Engineer: The target is a STAS/SEC14 domain-containing protein from Flavobacteriaceae: MFQSLKNSPFYKEAFNQLSYSFGTFYLFPGFVVAEINEGVVFSWEDHGKTVTEDIGNLYDENGEGLIYITNRVHNYSVNPIGWLQFYKSKYKLKAYVIVTYSKKGYSNTLLEKLFMSANIYRFTALEKAIEWAKKECLVSTSN

The starting antibody Fv, numbered sequentially along each chain, is: VH: QVQLVQSGAEVKKPGSSVKVSCKASGGKLSLSSISWVRQAPGQGLEWMGGINPKRDKTNYAQKFQGRVTITADESTSTAYMELSSLRSEDTAVYYCARIVSSQFVLLFWGQGTLVTVSS VL: DIQMTQSPSSLSASVGDRVTITCRASQSINRNLNWYQQKPGKAPKLLIYAAHYLASGVPSRFSGSGSGTDFTLTISSLQPEDFATYYCQQFLNKPYTFGQGTKVEIK

Backbone model:
């Protein structure tokens, strides 16, 4: 059973990967899987702005069609006010998906819910989160 | 339901310009990017460029840079492709297509506009 | 620009046959490849995206495989309505180039 994306069968399906000193972001058609390093305090100014701009440029959109999966294999925290700055900068998300493997990992997400405008989904297995995201991004040829 | 309806066929002389319109109806247009793809008679598909109105960005294939202008009018839900300095090899069916940028697919296509360039 | 080369350029097959169409990219594109079907006088229609995801509403006899530079579209049991030209398209880098097409004719 895998927890990290690099060790999963989905690794080969990413069309791109963004690697920073603070974490790695794997880019898929319709969704992103983020894995932030242990102990990081993720903030808009230090981390989120740069990542959001890079992802926005690669997808050529502001996130409305993108599902963001935070795969919390490591314990880190998010400055939740960062989501306010994200939305003020005209970015959006189709959905915010949280994959946690511990009670502490989930507890670290609670304050984000106060600032998140996208629907929030929780999973305890990365495979299930990715399978769900693929179904949500399924492209239909009929109107 | 999303539909893309293009302007009608045109016959043009070499050296002139053509402007093809693509009007979207149904769905939420503010969520859409538009690409332009052409197909010469008996030939394959060729991506020309596209516009993302929300990012105020236009991209052109290098082959058409300087001759093609792609614009959009969000108030009328209409995109435009203008091709200048027309040559006989520009005779083609020109399609607009709605790209789903997050998935990089040309999902909804217009009916196509035949542009014939002849003297 | 990334060049896409399809093989064969055309083929004829009987109803019920297994049909295989290949597409080769001039550089690795991972799984950044779409397949489209185009019938005469009609706009193309998406069949498969990201090399192997079947678009909703497309019959399950269609499948895609491959990664890197070599890709395959398979029709497991050819039907009369599958008479069409098939195009691959890379989406790794703009311009989003297409293969030259493969025309499938039903005997």
């Amino acid at each position: 059973m895998f927890q990290s994306l690099k060790n999963s069968p989905f690794y080969k399906e990413a069309f791109n990967q963004l690697s920073y000193s603070f974490g790695t972001f794997y880019l898929f058609p319709g969704f992103v899987v983020a894995e932030i390093n242990e102990g990081v305090v993720f903030s808009w100014e230090d981390h989120g702005k740069t990542v959001t701009e890079d992802i926005g440029n690669l997808y050529d959109e502001n996130g409305e069609g993108l599902i963001y999966i935070t795969n919390r294999v490591h314990n880190y925290s998010v400055n939740p006010i960062g989501w306010l700055q994200f939305y003020k900068s005209k970015y959006k998300l189709k959905a915010y998906v949280i994959v946690t493997y511990s009670k502490k990992g989930y507890s670290n997400t609670l304050l984000e819910k106060l600032f998140m405008s996208a629907n929030i989904y929780r999973f305890t297995a990365l495979e299930k989160a990715i399978e769900w995201a693929k179904k949500e991004c399924l492209v239909s040829t009929s109107n | 339901q999303v539909q893309l309806v293009q302007s009608g066929a045109e016959v043009k002389k070499p050296g002139s310009s053509v402007k093809v319109s693509c009007k979207a109806s149904g769905g939420k247009l503010s969520l859409s990017s538009i690409s332009w793809v052409r197909q010469a008679p008996g030939q394959g598909l060729e991506w020309m460029g596209g516009i993302n109105p929300k990012r105020d960005k236009t991209n052109y294939a290098q082959k058409f840079q300087g001759r093609v202008t792609i614009t959009a009018d969000e108030s009328t839900s209409t995109a435009y492709m203008e091709l200048s300095s027309l040559r006989s090899e520009d005779t083609a069916v020109y399609y607009c297509a709605r790209i789903v940028s997050s998935q990089f697919v040309l999902l909804f296509w217009g009916q196509g506009t035949l542009v014939t360039v002849s003297s | 620009d990334i060049q896409m080369t399809q093989s064969p350029s055309s083929l004829s097959a009987s109803v019920g046959d297994r049909v295989t169409i290949t597409c080769r990219a001039s550089q690795s594109i991972n799984r950044n490849l779409n397949w489209y079907q185009q019938k005469p006088g009609k706009a193309p229609k998406l069949l498969i995206y990201a090399a192997h995801y079947l678009a909703s509403g497309v019959p399950s006899r269609f499948s895609g495989s491959g990664s890197g530079t070599d890709f395959t579209l398979t029709i497991s049991s050819l039907q009369p309505e599958d008479f069409a030209t098939y195009y691959c398209q890379q989406f790794l880098n703009k311009p989003y180039t297409f293969g030259q097409g493969t025309k499938v004719e039903i005997k």

Analyst: Every structure and binding effect here is a computed prediction, and nothing has been measured.

Engineer: The first mutant is VL N30D+N32Y. VL Asn30 only grazes target Phe15, while VL Asn32 rests against it. What happens?

Analyst: Predicted binding is weaker, so the starting Fv remains the working design. Both replacements meet target Phe15 much as before, but VL Arg31 loses target Lys12, and VL Ser56 loses a hydrogen bond to target Thr141. The contacts don't show which edit is responsible.

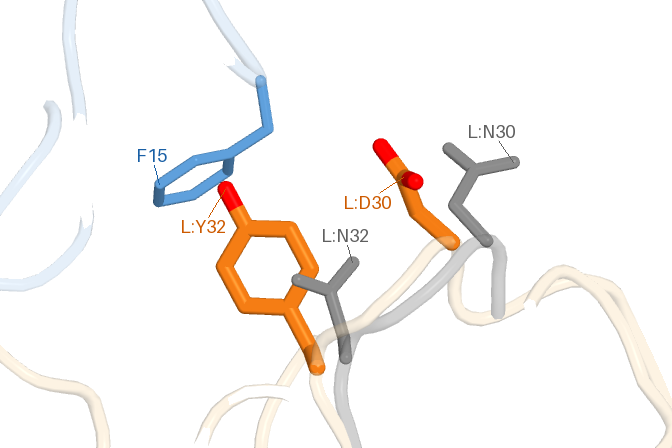
VL N30D+N32Y beside target Phe15, with the old binder laid onto the new pose, old side chains in gray, new ones in orange and target residues in blue. Each close-up shows one of several predicted models, with close polar atoms joined by dashes; the text follows the consensus of the predictions, so the two can differ.

Engineer: What about VH R55K+F104W? VH Arg55 forms a salt bridge with target Asp60 and hydrogen bonds to target Asn57, Asn62 and the Glu61 backbone. VH Phe104 lies against target Phe15, Leu58 and Tyr59.

Analyst: This pair makes predicted binding far weaker and is dropped. Neither new side chain can be placed reliably. Losing arginine's network or fitting in a larger ring could each be costly.

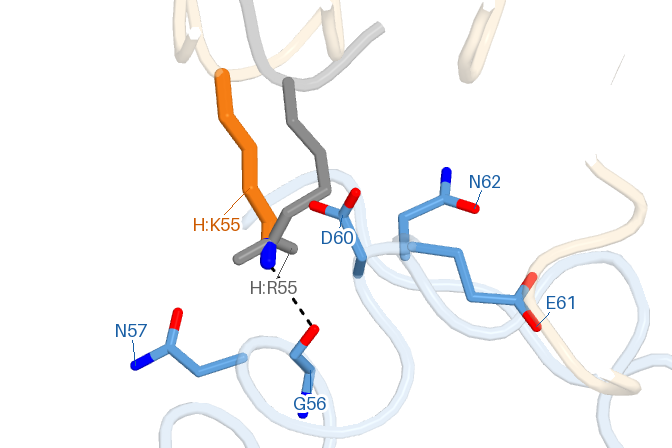
The VH R55K edit, shown with target Gly56, Asn57, Asp60, Glu61 and Asn62.

Engineer: Next is VH I99K+S102G. VH Ile99 has no stable target contact. VH Ser102 hydrogen-bonds through its backbone to target Gly30 and Glu61, and also contacts target Gly65 and Leu66.

Analyst: Predicted binding is stronger, and both edits enter the working design. VH Lys99 forms a salt bridge with target Glu61 and a hydrogen bond to the target Tyr59 backbone. VH Gly102 keeps just the backbone bonds. Nearby, VH Ser33 gains a hydrogen bond to target Asp60, while VH Lys54 loses its salt bridge to target Glu64. A positive charge plausibly suits this acidic loop, though glycine's flexibility may also contribute.

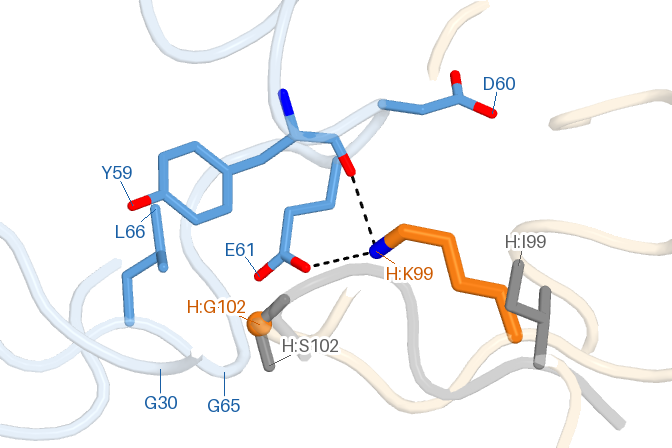
VH I99K+S102G among target Gly30, Tyr59, Asp60, Glu61, Gly65 and Leu66.

Engineer: And VL R31K+H52I? VL Arg31 now hydrogen-bonds to the target Lys12 backbone and touches target Glu13. VL His52 has no consistent partner.

Analyst: The prediction is stronger binding, so both are carried forward. VL Lys31 lies against target Phe15, and their backbones share a hydrogen bond. VL Ile52 only brushes target Lys12 and Glu13, while VH Phe104 shifts from target Phe15 and Tyr59 to Asp60. The VL loop may sit better along the target strand, but neither edit can take sole credit.

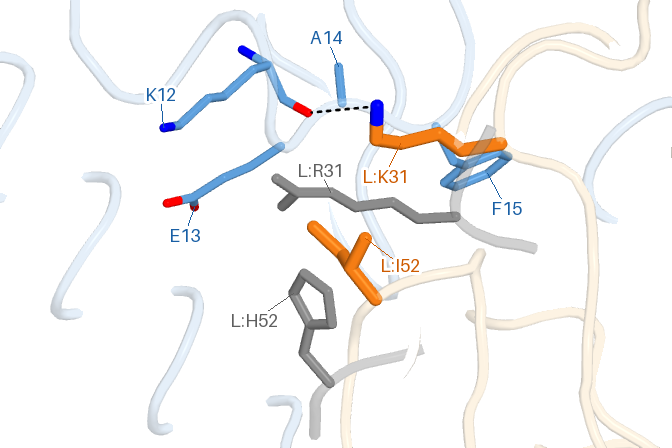
VL R31K+H52I beside target Lys12, Glu13, Ala14 and Phe15.

Engineer: How does VH R55Q fare? The arginine still pairs with target Asp60 and bonds to target Asn57, Glu61 and Asn62.

Analyst: Binding is predicted to be weaker, and arginine stays. Glutamine contacts only target Asn62, keeping a hydrogen bond there. It is neutral and shorter, so it cannot form the salt bridge and probably cannot span the other partners.

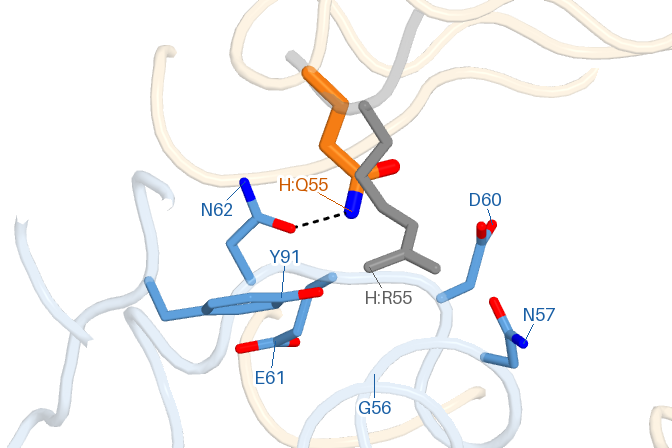
VH R55Q with target Gly56, Asn57, Asp60, Glu61, Asn62 and Tyr91.

Engineer: VH S101K replaces a serine that hydrogen-bonds to the backbone of target Gly65. What follows?

Analyst: Weaker predicted binding, so the edit is set aside. The lysine loses that bond and merely skims target Glu61, Glu64 and Gly65, forming no salt bridge. Nearby acidic residues apparently aren't enough unless the added charge is positioned to pair with them.

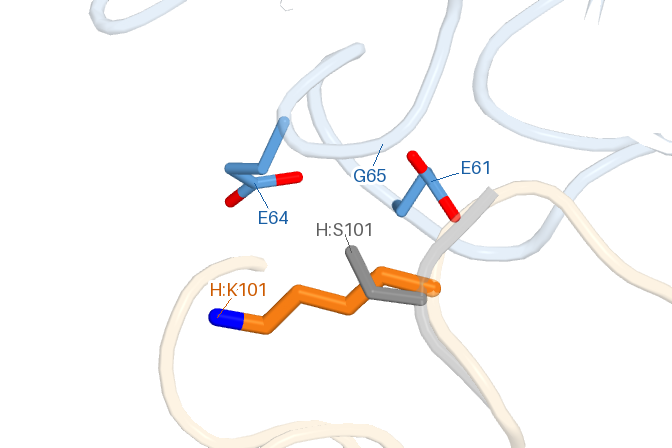
VH S101K near target Glu61, Glu64 and Gly65.

Engineer: Consider VL K31R+N32M. Both current residues touch target Phe15 and hydrogen-bond to its backbone.

Analyst: Modelled binding is weaker, and neither edit is kept. VL Arg31 makes only glancing contact with target Lys12 and Glu13, while VL Met32 still rests on target Phe15. Both hydrogen bonds to the strand disappear, which may explain the decline, though the edits' effects can't be separated.

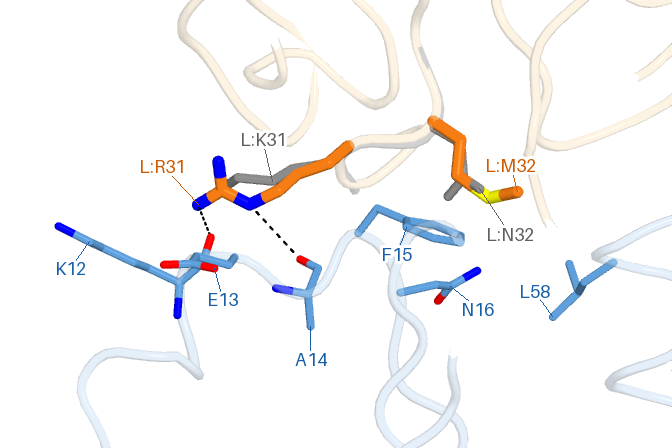
VL K31R+N32M with target Lys12 through Asn16 and Leu58.

Engineer: What does VL N30S do? In the working design, that asparagine sits against target Asn16 and hydrogen-bonds to it.

Analyst: It gives weaker predicted binding, so asparagine remains. Serine loses target Asn16 and hardly reaches target Ala14 and Phe15. VL Lys31 also loses its backbone bond to target Phe15, suggesting that the longer amide helps hold the neighbouring residue against the strand.

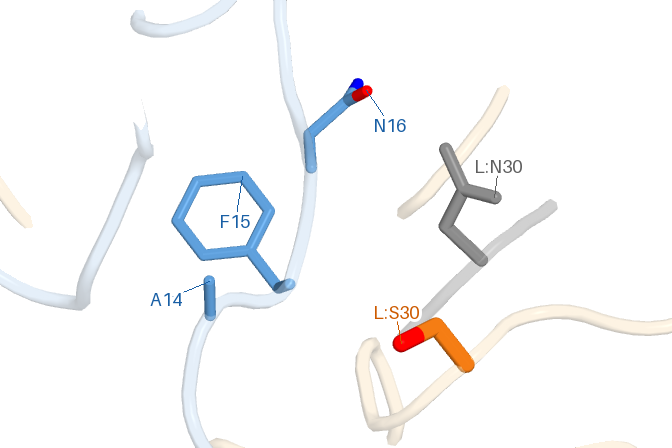
VL N30S beside target Ala14, Phe15 and Asn16.

Engineer: Then VL N30V+N32F, where the asparagines hydrogen-bond to target Asn16 and the target Phe15 backbone, respectively?

Analyst: Predicted binding comes out weaker, and the working design stands. Both new side chains lean on target Phe15, but neither can hydrogen-bond. Hydrophobic contact seems a poor substitute here, consistent with the cost of changing VL Asn30 alone.

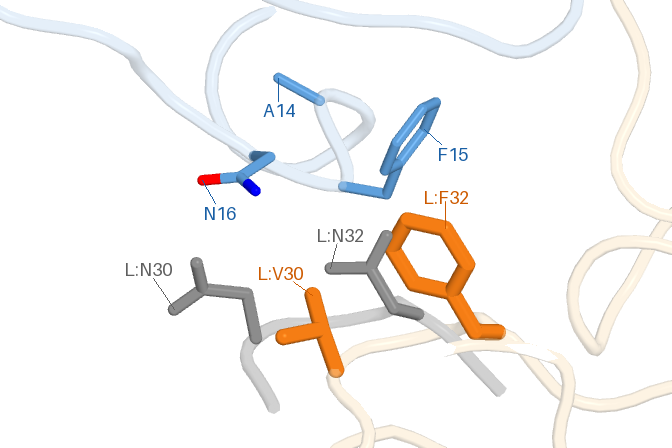
VL N30V+N32F with target Ala14, Phe15 and Asn16.

Engineer: Now VH R55K by itself. The arginine links target Gly56, Asn57, Asp60, Glu61 and Asn62.

Analyst: Predicted binding is far weaker, so arginine is retained. Lysine touches target Glu61 and Asn62 without the salt bridge or hydrogen bonds, and VL Asn30 loses target Asn16. Together with the glutamine result, this suggests that charge alone is insufficient: the site favors arginine's flat guanidinium group, which donates hydrogen bonds in several directions.

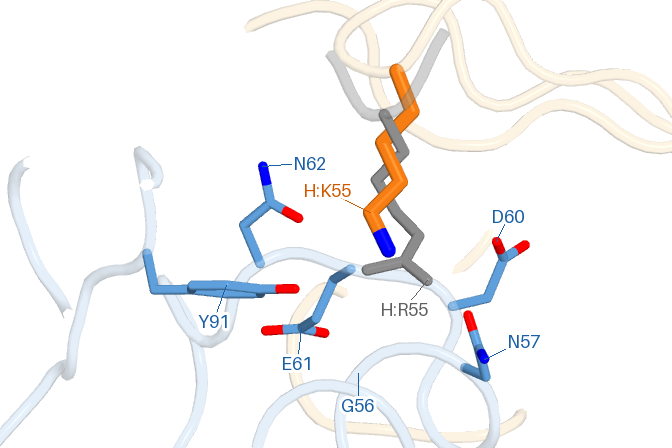
VH R55K among target Gly56, Asn57, Asp60, Glu61, Asn62 and Tyr91.

Engineer: What about VL N32A+I52A? VL Asn32 touches target Phe15 and bonds to its backbone, while VL Ile52 grazes target Lys12 and Glu13.

Analyst: Predicted binding is essentially unchanged, and the edits aren't adopted. VL Ala32 still touches target Phe15 without the hydrogen bond, and VL Ala52 has no lasting contact. Neither old side chain looks essential, although new contacts elsewhere, including a hydrogen bond from VH Ser101 to target Glu61, could mask a loss.

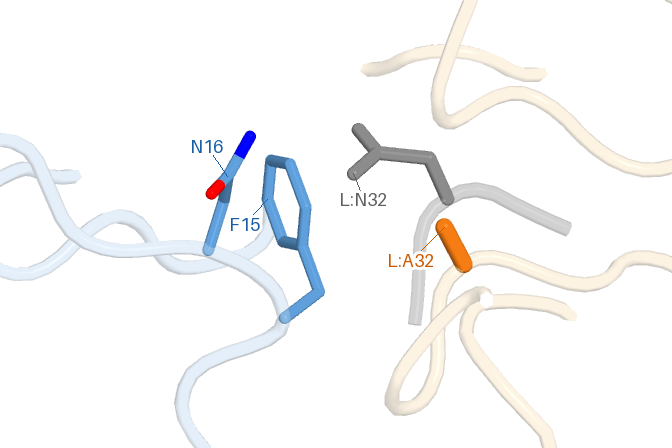
The VL N32A edit beside target Phe15 and Asn16.

Engineer: Take VH F104I + VL Y49L. VH Phe104 currently rests on target Asp60, and the framework residue VL Tyr49 on target Pro29 and Val139.

Analyst: Computed binding stays about level, so both aromatics remain. VH Ile104 meets target Phe15 and Tyr59, while VL Leu49 keeps target Pro29 but loses Val139. Either both positions tolerate smaller hydrophobic residues, or a gain offsets a loss.

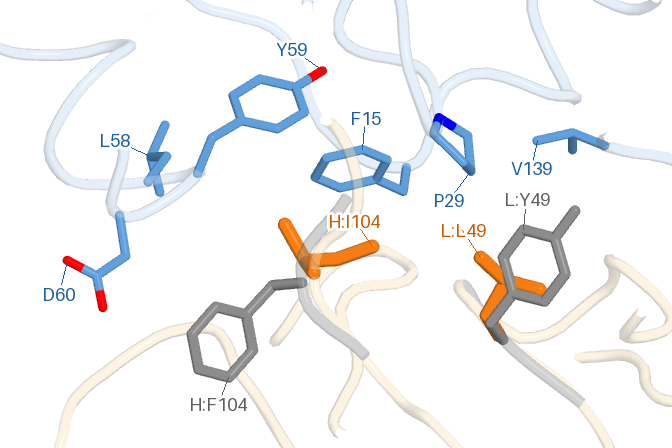
VH F104I + VL Y49L with target Phe15, Pro29, Leu58, Tyr59, Asp60 and Val139.

Engineer: And VL A50I+S56T? VL Ala50 touches target Phe15. VL Ser56 lies against target Ser140 and makes backbone hydrogen bonds with target Val139 and Thr141.

Analyst: Much weaker binding is predicted, and the pair is discarded. VL Ile50 contacts target Pro29 instead of Phe15. VL Thr56 keeps most of serine's contacts but loses the backbone-to-backbone bond with target Thr141, and VL Asn30 separates from target Asn16. Branched bulk at either position may shift how VL sits.

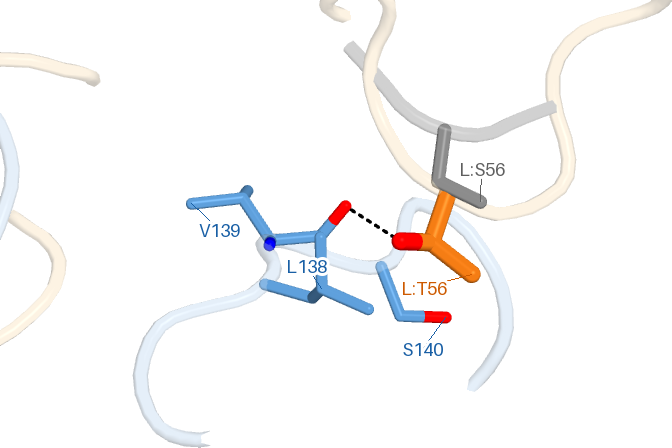
The VL S56T edit beside target Leu138, Val139 and Ser140.

Engineer: VH Q103I replaces a glutamine that touches target Pro29 and Val139 and hydrogen-bonds to the target Cys137 backbone. How does it compare?

Analyst: Here predicted binding is stronger, and the edit joins the working design. Isoleucine gives up the hydrogen bond and settles against target Phe15 and Pro29, whose nonpolar rings probably suit a hydrocarbon better than an amide. VL Leu46, Tyr49 and Ser56 also gain contact with target Thr141.

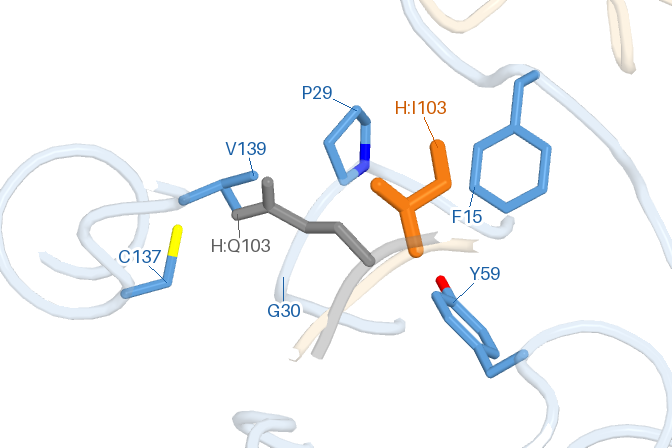
VH Q103I among target Phe15, Pro29, Gly30, Tyr59, Cys137 and Val139.

Engineer: What of VH G102Y + VL S56I? The glycine's backbone bonds to target Gly30 and Glu61. The serine touches target Thr141 and Ser142, bonding to the former through its backbone.

Analyst: Predicted binding becomes far weaker, and neither edit is kept. VH Tyr102 touches target Gly30, Gly65 and Thr141 and hydrogen-bonds to target Ser140, but glycine's backbone bonds are gone. VL Ile56 has no stable contact. The added bulk probably disrupts close backbone pairing, though either edit could dominate.

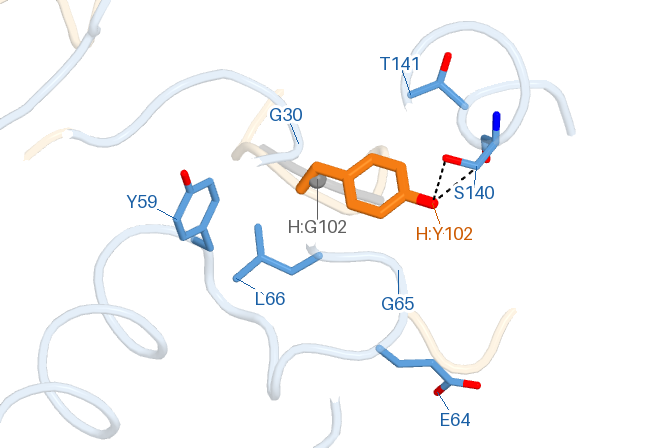
The VH G102Y edit with target Gly30, Tyr59, Glu64, Gly65, Leu66, Ser140 and Thr141.

Engineer: Which design is best overall?

Analyst: The one carrying VH I99K+S102G+Q103I and VL R31K+H52I. Its predicted binding is far stronger than the starting Fv's, and its interface is modelled with confidence. Its sequence is: VH: QVQLVQSGAEVKKPGSSVKVSCKASGGKLSLSSISWVRQAPGQGLEWMGGINPKRDKTNYAQKFQGRVTITADESTSTAYMELSSLRSEDTAVYYCARKVSGIFVLLFWGQGTLVTVSS VL: DIQMTQSPSSLSASVGDRVTITCRASQSINKNLNWYQQKPGKAPKLLIYAAIYLASGVPSRFSGSGSGTDFTLTISSLQPEDFATYYCQQFLNKPYTFGQGTKVEIK

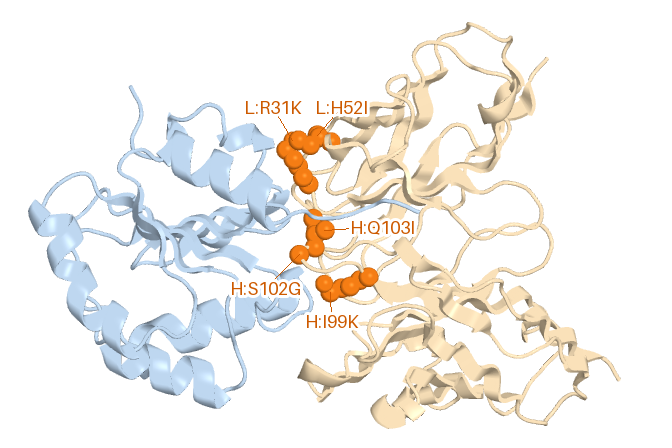
The whole final complex, with the target in pale blue, the binder in pale orange and side chains that differ from the start as orange spheres.

Engineer: So what does this target want from a binder?

Analyst: The predictions favor well-placed positive charges around target Asp60 and Glu61: arginine specifically at VH 55, accompanied in the best design by VH Lys99 and VL Lys94. They favor hydrophobic isoleucine at VH 103, against target Phe15 and Pro29, and asparagine at VL 30, bonding to target Asn16. Backbone hydrogen bonds from VL Lys31 and the small VH Gly102 and VL Ser56 also appear useful, though that evidence comes from paired edits.

The predictions argue against replacing VH Arg55 or VL Asn30, or adding lysine at VH 101. They also disfavor the bulkier pairs at VL 50 and 56, and at VH 102 and VL 56, where small residues probably let the backbones meet.